Student: The target is a plasmid stabilization protein from Burkholderiales: MITVREFAYSARFAADLKSAPADVQSAVKEALRKLQTNPLAKSLRLHPLKGMPKPAIWKIDVFANKSWQISFEIVGDRAELKRLGTHKSIDRDPR

The starting design is a 92-residue minibinder: NEAKEELRNLIEEYLKGDKKAKRKALRLIKKFYKKHPEEFEEVISSVRKKNAKLQKEIEKNPEIRKNPEYQEKFELLSELLTSVDFIIIDGQ

Modelled complex:
Amino acid sequence: MITVREFAYSARFAADLKSAPADVQSAVKEALRKLQTNPLAKSLRLHPLKGMPKPAIWKIDVFANKSWQISFEIVGDRAELKRLGTHKSIDRDPR
Amino acid sequence: NEAKEELRNLIEEYLKGDKKAKRKALRLIKKFYKKHPEEFEEVISSVRKKNAKLQKEIEKNPEIRKNPEYQEKFELLSELLTSVDFIIIDGQ
């Protein structure tokens, strides 16, 4: 069970966010709210990436159609946000 | 001080929960951040602590979970704080 009480925004995540379309930025707000308030929400599809070096890296979907995703690490109850991007972009470089 | 009380009032307006109140409050909160960044940080830090405490109470206390108002408040504060995070990011 993942429990998130706070977020840290890496410089790379902030850059990814600023370069994303406005509708994606709005959807990211909602996805992060859900991650904190209802991490089991079906639309998030919260899961860890397999085959990655430690620490574990986690991924959620921003839209139900999986077109945009967020990757993050967990330190205690803080989600440390790493990337925002497409499925291919995140799988290639999730940190 | 008077600036911090202004921000607290804007947050209370957001917490009313209706779409129009939320949008108006958030617009004014963004303007407040530009004008009073130190007071903004002080008040927001307190709100973050309050929300984290509320989250823990909902997790641990069945009596709190019975009253949907606590979950509703937690969701509203979490929504506000995520929007605030984006305001801060955009201003850096």

Where do they meet?

Tutor: Binder helix 3 lies against the target loop carrying V4 and R5. Binder helix 5 covers the target's strand residue Y9 and a helical surface including L17, K29, L32, R33 and T37. These structures, like every gain, loss or tie we discuss, are computed rather than measured. Each mutant is built on and compared with the reference, the best design so far.

Student: Does F74A make the binder bind better?

Tutor: No, predicted binding is worse. F74, on helix 5, rests against target Q36 and T37, and alanine keeps no lasting contact there. Binder Q55 also loses the target loop, so the ring may help seat the wider interface.

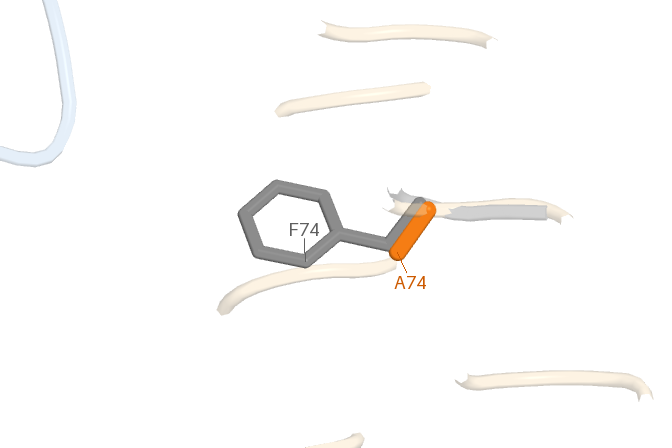
F74A, with the old binder overlaid on the new pose and no target residue near enough to draw; close-ups show old side chains gray, new ones orange and target residues blue. In every panel, a dashed line is a polar contact in that particular model; some don't hold up in repeat predictions, and the text doesn't count them.

Student: With A52L and E59N, would the complex be more or less stable?

Tutor: Much less stable, by prediction. On helix 3, leucine leans on target R5, which alanine only grazed, but asparagine gives up E59's salt bridge to that arginine. The lost charge pair is a plausible cause, though the swaps aren't separated.

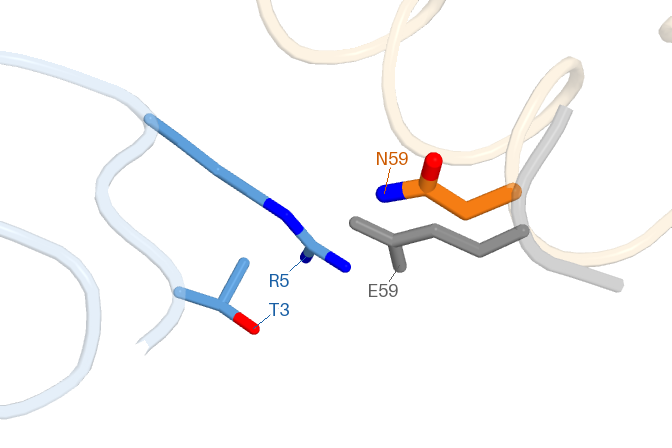
E59N beside target T3 and R5.

Student: If we swap in I58V, does the binder hold on any differently?

Tutor: Yes, its modelled hold is far weaker. Neither residue at this helix 3 position steadily touches the target, so direct contacts don't explain it. Binder F74 loses target Q36, hinting that isoleucine supports the interface from behind.

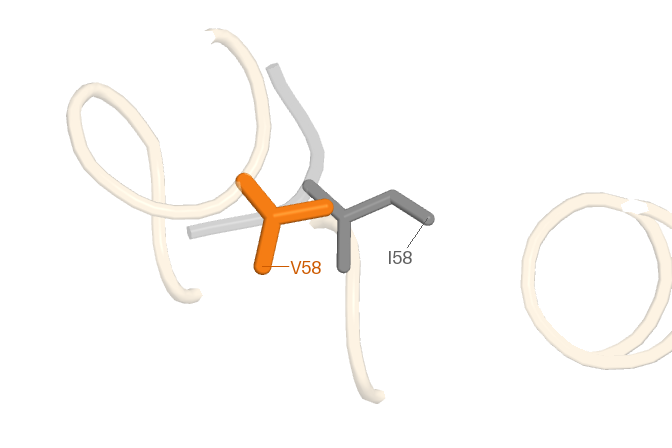
I58V, with the old binder overlaid on the new pose and no target residue within drawing range.

Student: Assume E59D is introduced. Is binding predicted to drop?

Tutor: Yes, sharply. Aspartate keeps the charge but is a carbon shorter, and the salt bridge to target R5 disappears. The pose shifts, and binder Q55 loses its hydrogen bond to target V4. Reach appears to matter along with charge.

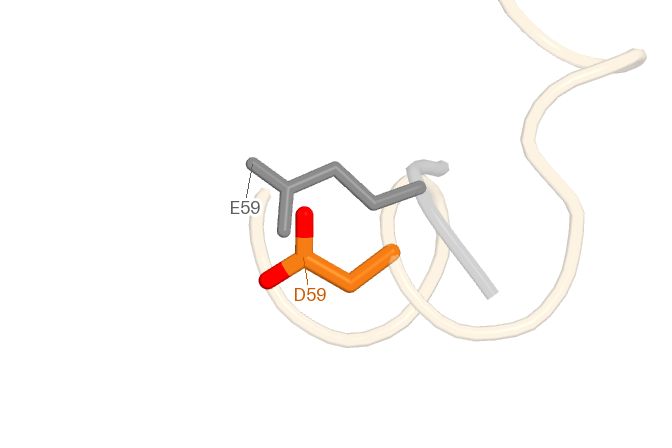
E59D, with the old binder overlaid on the new pose and no target residue close enough to show.

Student: Would ordering K56L with D85E give me a better binder?

Tutor: No, the prediction is a far worse one. Leucine on helix 3 stays against target R5 and removes a like charge. On helix 5, however, glutamate loses D85's hydrogen bond to target Y9, and binder I89 loses its backbone bond to target K18. The longer acid may fit poorly, but either swap could contribute.

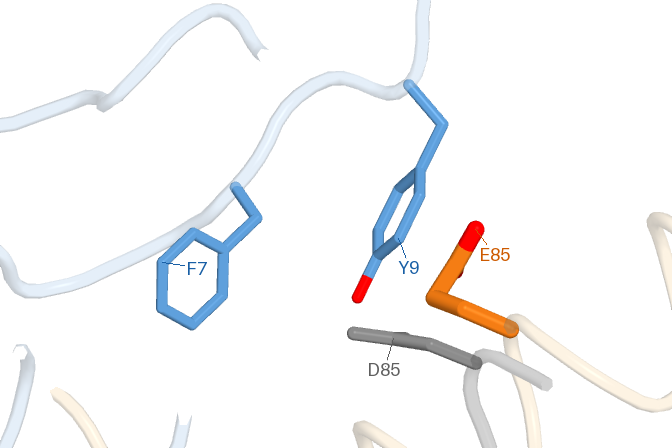
D85E near target F7 and Y9.

Student: Any binding penalty from D85S?

Tutor: Yes, a large predicted penalty. Serine still touches target Y9 but no longer hydrogen-bonds to it, and binder I89's bond to target K18 goes again. A short, neutral hydroxyl seems a poor substitute for a carboxylate facing this tyrosine.

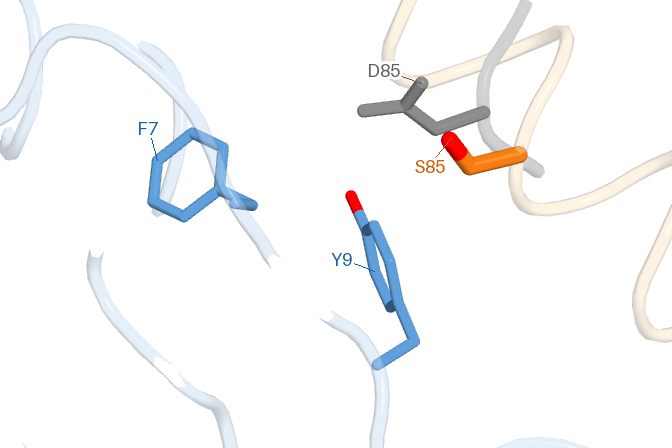
D85S with target F7 and Y9.

Student: Does T82E improve binding?

Tutor: No, computed binding falls steeply. T82 sits on helix 5 against target K29 and L32. The mutant has no reliable pose, so it is only a guess that a charged group is unwelcome so near that leucine.

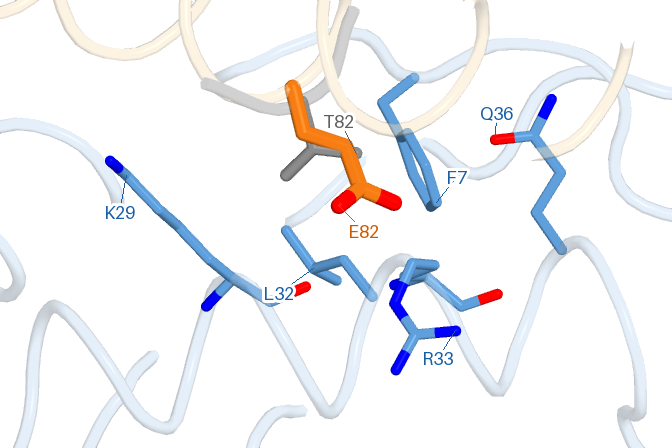
T82E among target F7, K29, L32, R33 and Q36.

Student: Would T82V leave the complex more or less stable?

Tutor: Far less stable in the model. Valine resembles threonine, with a methyl replacing the hydroxyl, and might seem suited to target K29's carbon chain and L32. Yet this binder can't be placed with confidence, so contacts offer no explanation.

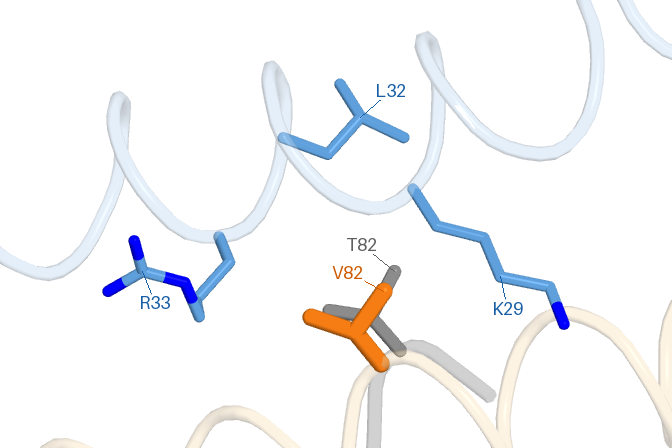
T82V, overlaid on the earlier design's pose, with target K29, L32 and R33.

Student: Does the binder hold on differently with F86Y?

Tutor: Yes, it is expected to lose much of its hold. F86, on helix 5, nestles among target L17, V28, K29 and L32. Tyrosine hydrogen-bonds to the target backbone at Q25 and K29 but leaves V28 and L32. Those bonds apparently can't repay the lost hydrophobic packing.

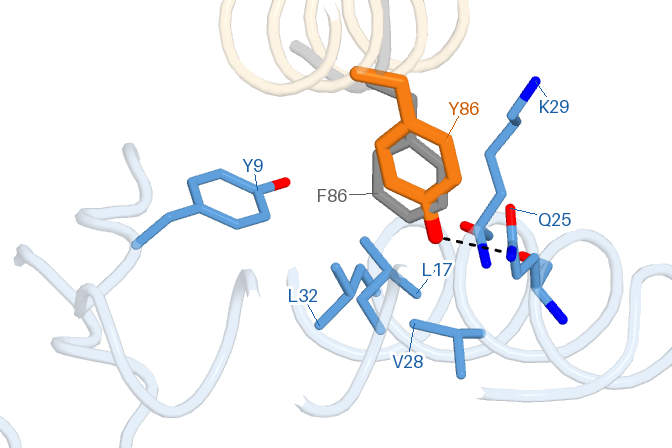
F86Y among target Y9, L17, Q25, V28, K29 and L32.

Student: Suppose we introduce E59W. Is binding predicted to drop?

Tutor: Yes, by a lot. Tryptophan touches target T3 instead of pairing with R5, and binder K56 also leaves that arginine. Aromatic bulk doesn't seem to replace the salt bridge.

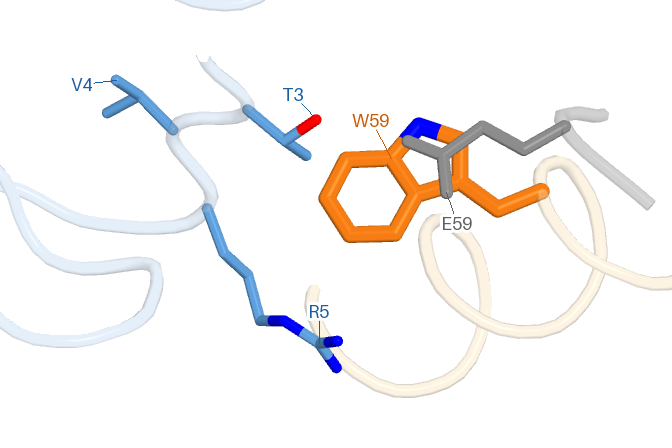
E59W beside target T3, V4 and R5.

Student: Would Q55M plus S78G be a better binder to order?

Tutor: No, a much worse one, as modelled. Methionine on helix 3 still touches target R5 but loses glutamine's hydrogen bond to the V4 backbone. Position 78 only brushes the target before and after, though glycine could loosen helix 5. Their separate effects are unknown.

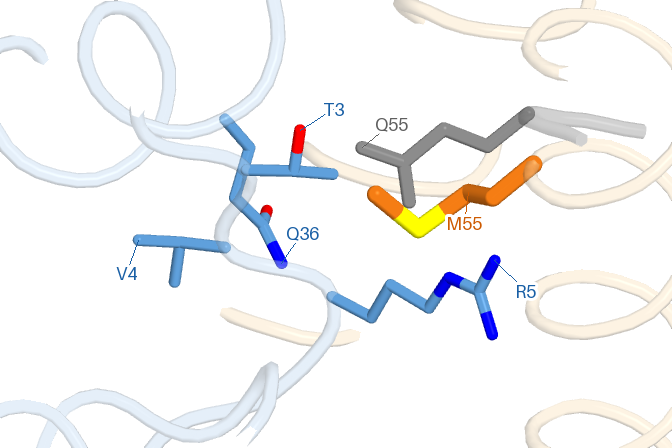
Q55M with target T3, V4, R5 and Q36.

Student: Is there a penalty for K56E with F74H?

Tutor: Yes, a heavy computed one. An acid near target R5 sounds attractive, but E56 makes no lasting contact where lysine did. Histidine also loses F74's packing against target Q36 and T37. That echoes F74A, without telling us which swap costs more.

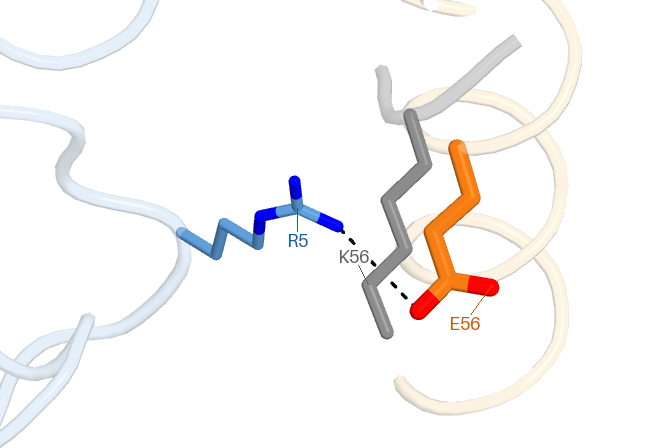
K56E with target R5.

Student: Do E59W and D85I together make it bind better?

Tutor: No, predicted binding is far poorer. The binder takes a different pose, with isoleucine against target F7, Y9 and F13 and tryptophan without a steady partner. The salt bridge to target R5 and hydrogen bond to Y9 are gone, and the new greasy contacts apparently don't compensate.

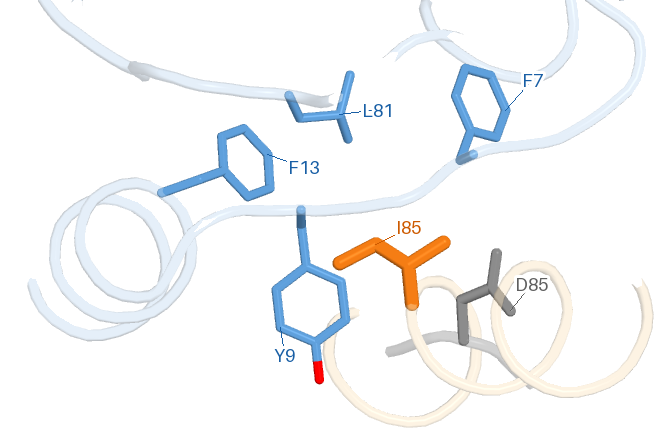
D85I among target F7, Y9, F13 and L81.

Student: If Q92R goes in, is the complex more or less stable?

Tutor: About equally stable, by prediction. Glutamine at the binder's tail barely reaches target K18, while the mutant forms a backbone hydrogen bond there. A bond at a flexible end may be worth little. The starting design remains the reference.

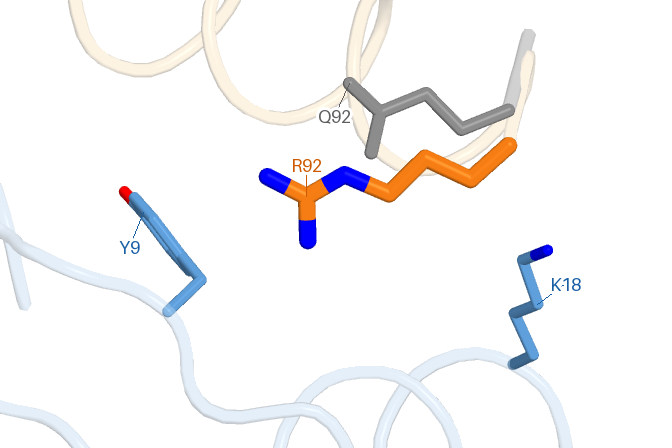
Q92R near target Y9 and K18.

Student: Does swapping in D85A change the hold?

Tutor: Yes, the modelled hold weakens greatly. Alanine touches target Y9 but can't hydrogen-bond to it, and binder I89 loses its bond to target K18, although binder S78 gains one to target Q36. Every replacement of D85 so far loses the tyrosine bond, suggesting it anchors this end of the helix.

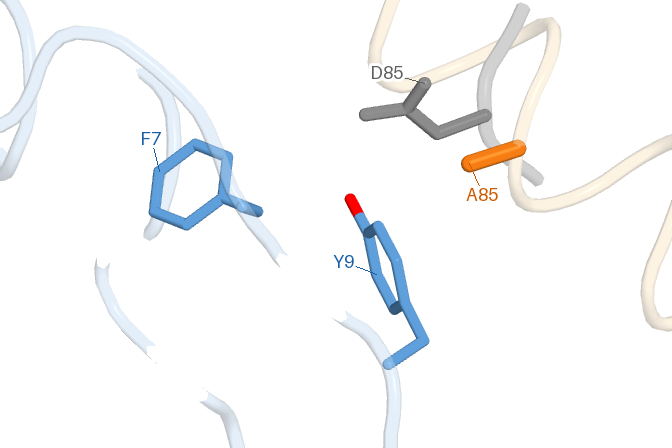
D85A beside target F7 and Y9.

Student: Assuming Q55D, is binding predicted to fall?

Tutor: Yes, severely. Q55 bonds to the target's V4 backbone and lies against R5, whereas the mutant gives no trustworthy pose. Aspartate is shorter and lacks glutamine's hydrogen-bond donor, which might matter more than attraction to the arginine.

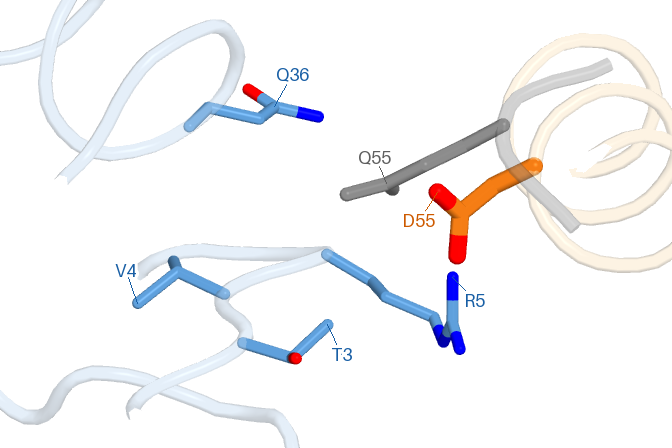
Q55D, overlaid on the earlier design's pose, with target T3, V4, R5 and Q36.

Student: Would ordering N51S with E79D get me a better binder?

Tutor: Yes, a better predicted binder, and this mutant becomes the reference. On helix 3, serine drops N51's faint touch on target Q36. On helix 5, aspartate loses E79's packing against target R33 and stays near the like-charged E30. Binder S78 gains a hydrogen bond to target Q36, perhaps because shorter side chains let the helix settle. Neither swap can take the credit alone.

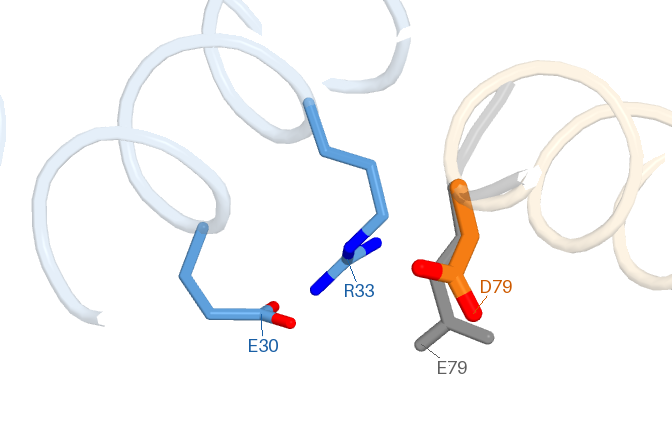
E79D with target E30 and R33.

Student: Any binding penalty from T82I?

Tutor: None; it's a predicted bonus, and the swap joins the reference. Threonine in this background only skims target F7, K29, L32 and R33, while isoleucine packs against them all. Binder E75 also gains a salt bridge to target R33. Better filling is a likely reason. Hydrophobicity alone seems insufficient given T82V, though that mutant also lacks N51S and E79D.

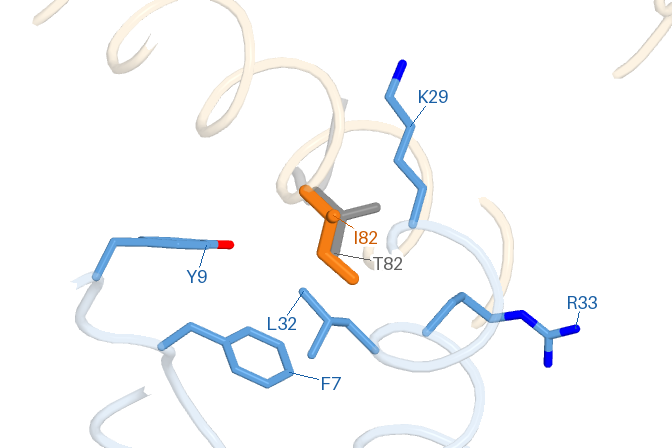
T82I among target F7, Y9, K29, L32 and R33.

Student: Does E75K make it bind better?

Tutor: No, computed binding stays about level, so the reference keeps E75. Lysine at this helix 5 position still lies against target R33 and T37, but the salt bridge becomes a meeting of like charges, and binder Q71 loses its bond to the target's T37 backbone. Packing may matter more than charge here.

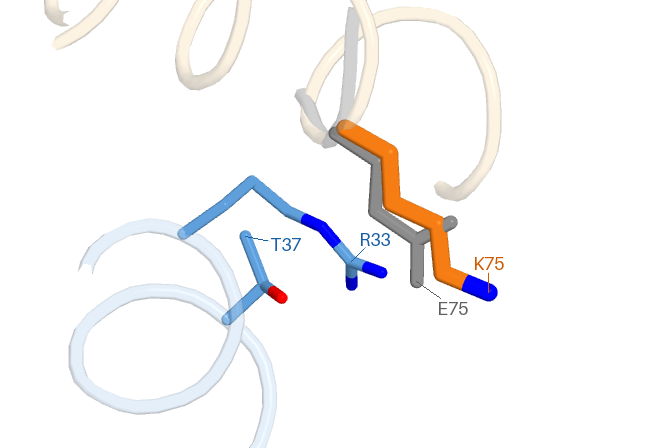
E75K beside target R33 and T37.

Student: Which design comes out best overall?

Tutor: The one carrying N51S, E79D and T82I, predicted to be far better than the start, with a confidently modelled interface: NEAKEELRNLIEEYLKGDKKAKRKALRLIKKFYKKHPEEFEEVISSVRKKSAKLQKEIEKNPEIRKNPEYQEKFELLSDLLISVDFIIIDGQ

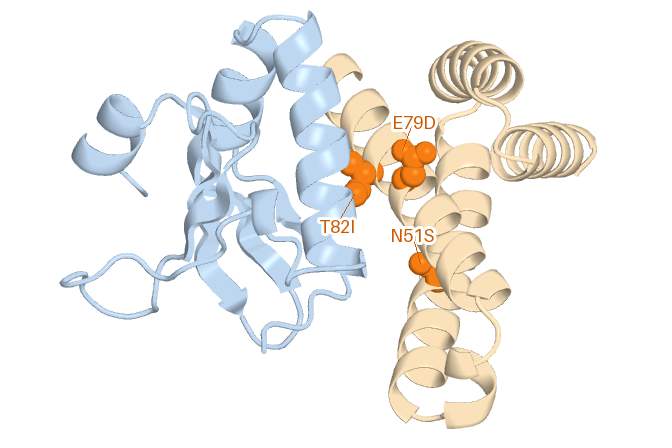
The final complex, with the target pale blue, the binder pale orange and side chains that differ from the start as orange spheres.

Student: So what does this target want from a binder?

Tutor: The predictions favor a hydrophobic center on helix 5: isoleucine at 82 against target F7, K29, L32 and R33, and phenylalanine at 86 against target L17, V28 and L32. Binder F74 adds a ring over target Q36 and T37.

Around that center, they favor polar side chains of particular lengths: binder Q55 for the target's V4 backbone, E59 for target R5, and D85 for target Y9. Binder S51 and D79 are favored as a pair, while positions 75 and 92 tolerate the positive residues tried.

They argue against shortening or neutralizing binder E59, replacing D85, adding a hydroxyl to F86, putting an acid at 82, or trimming I58, even though it makes no steady contact with the target.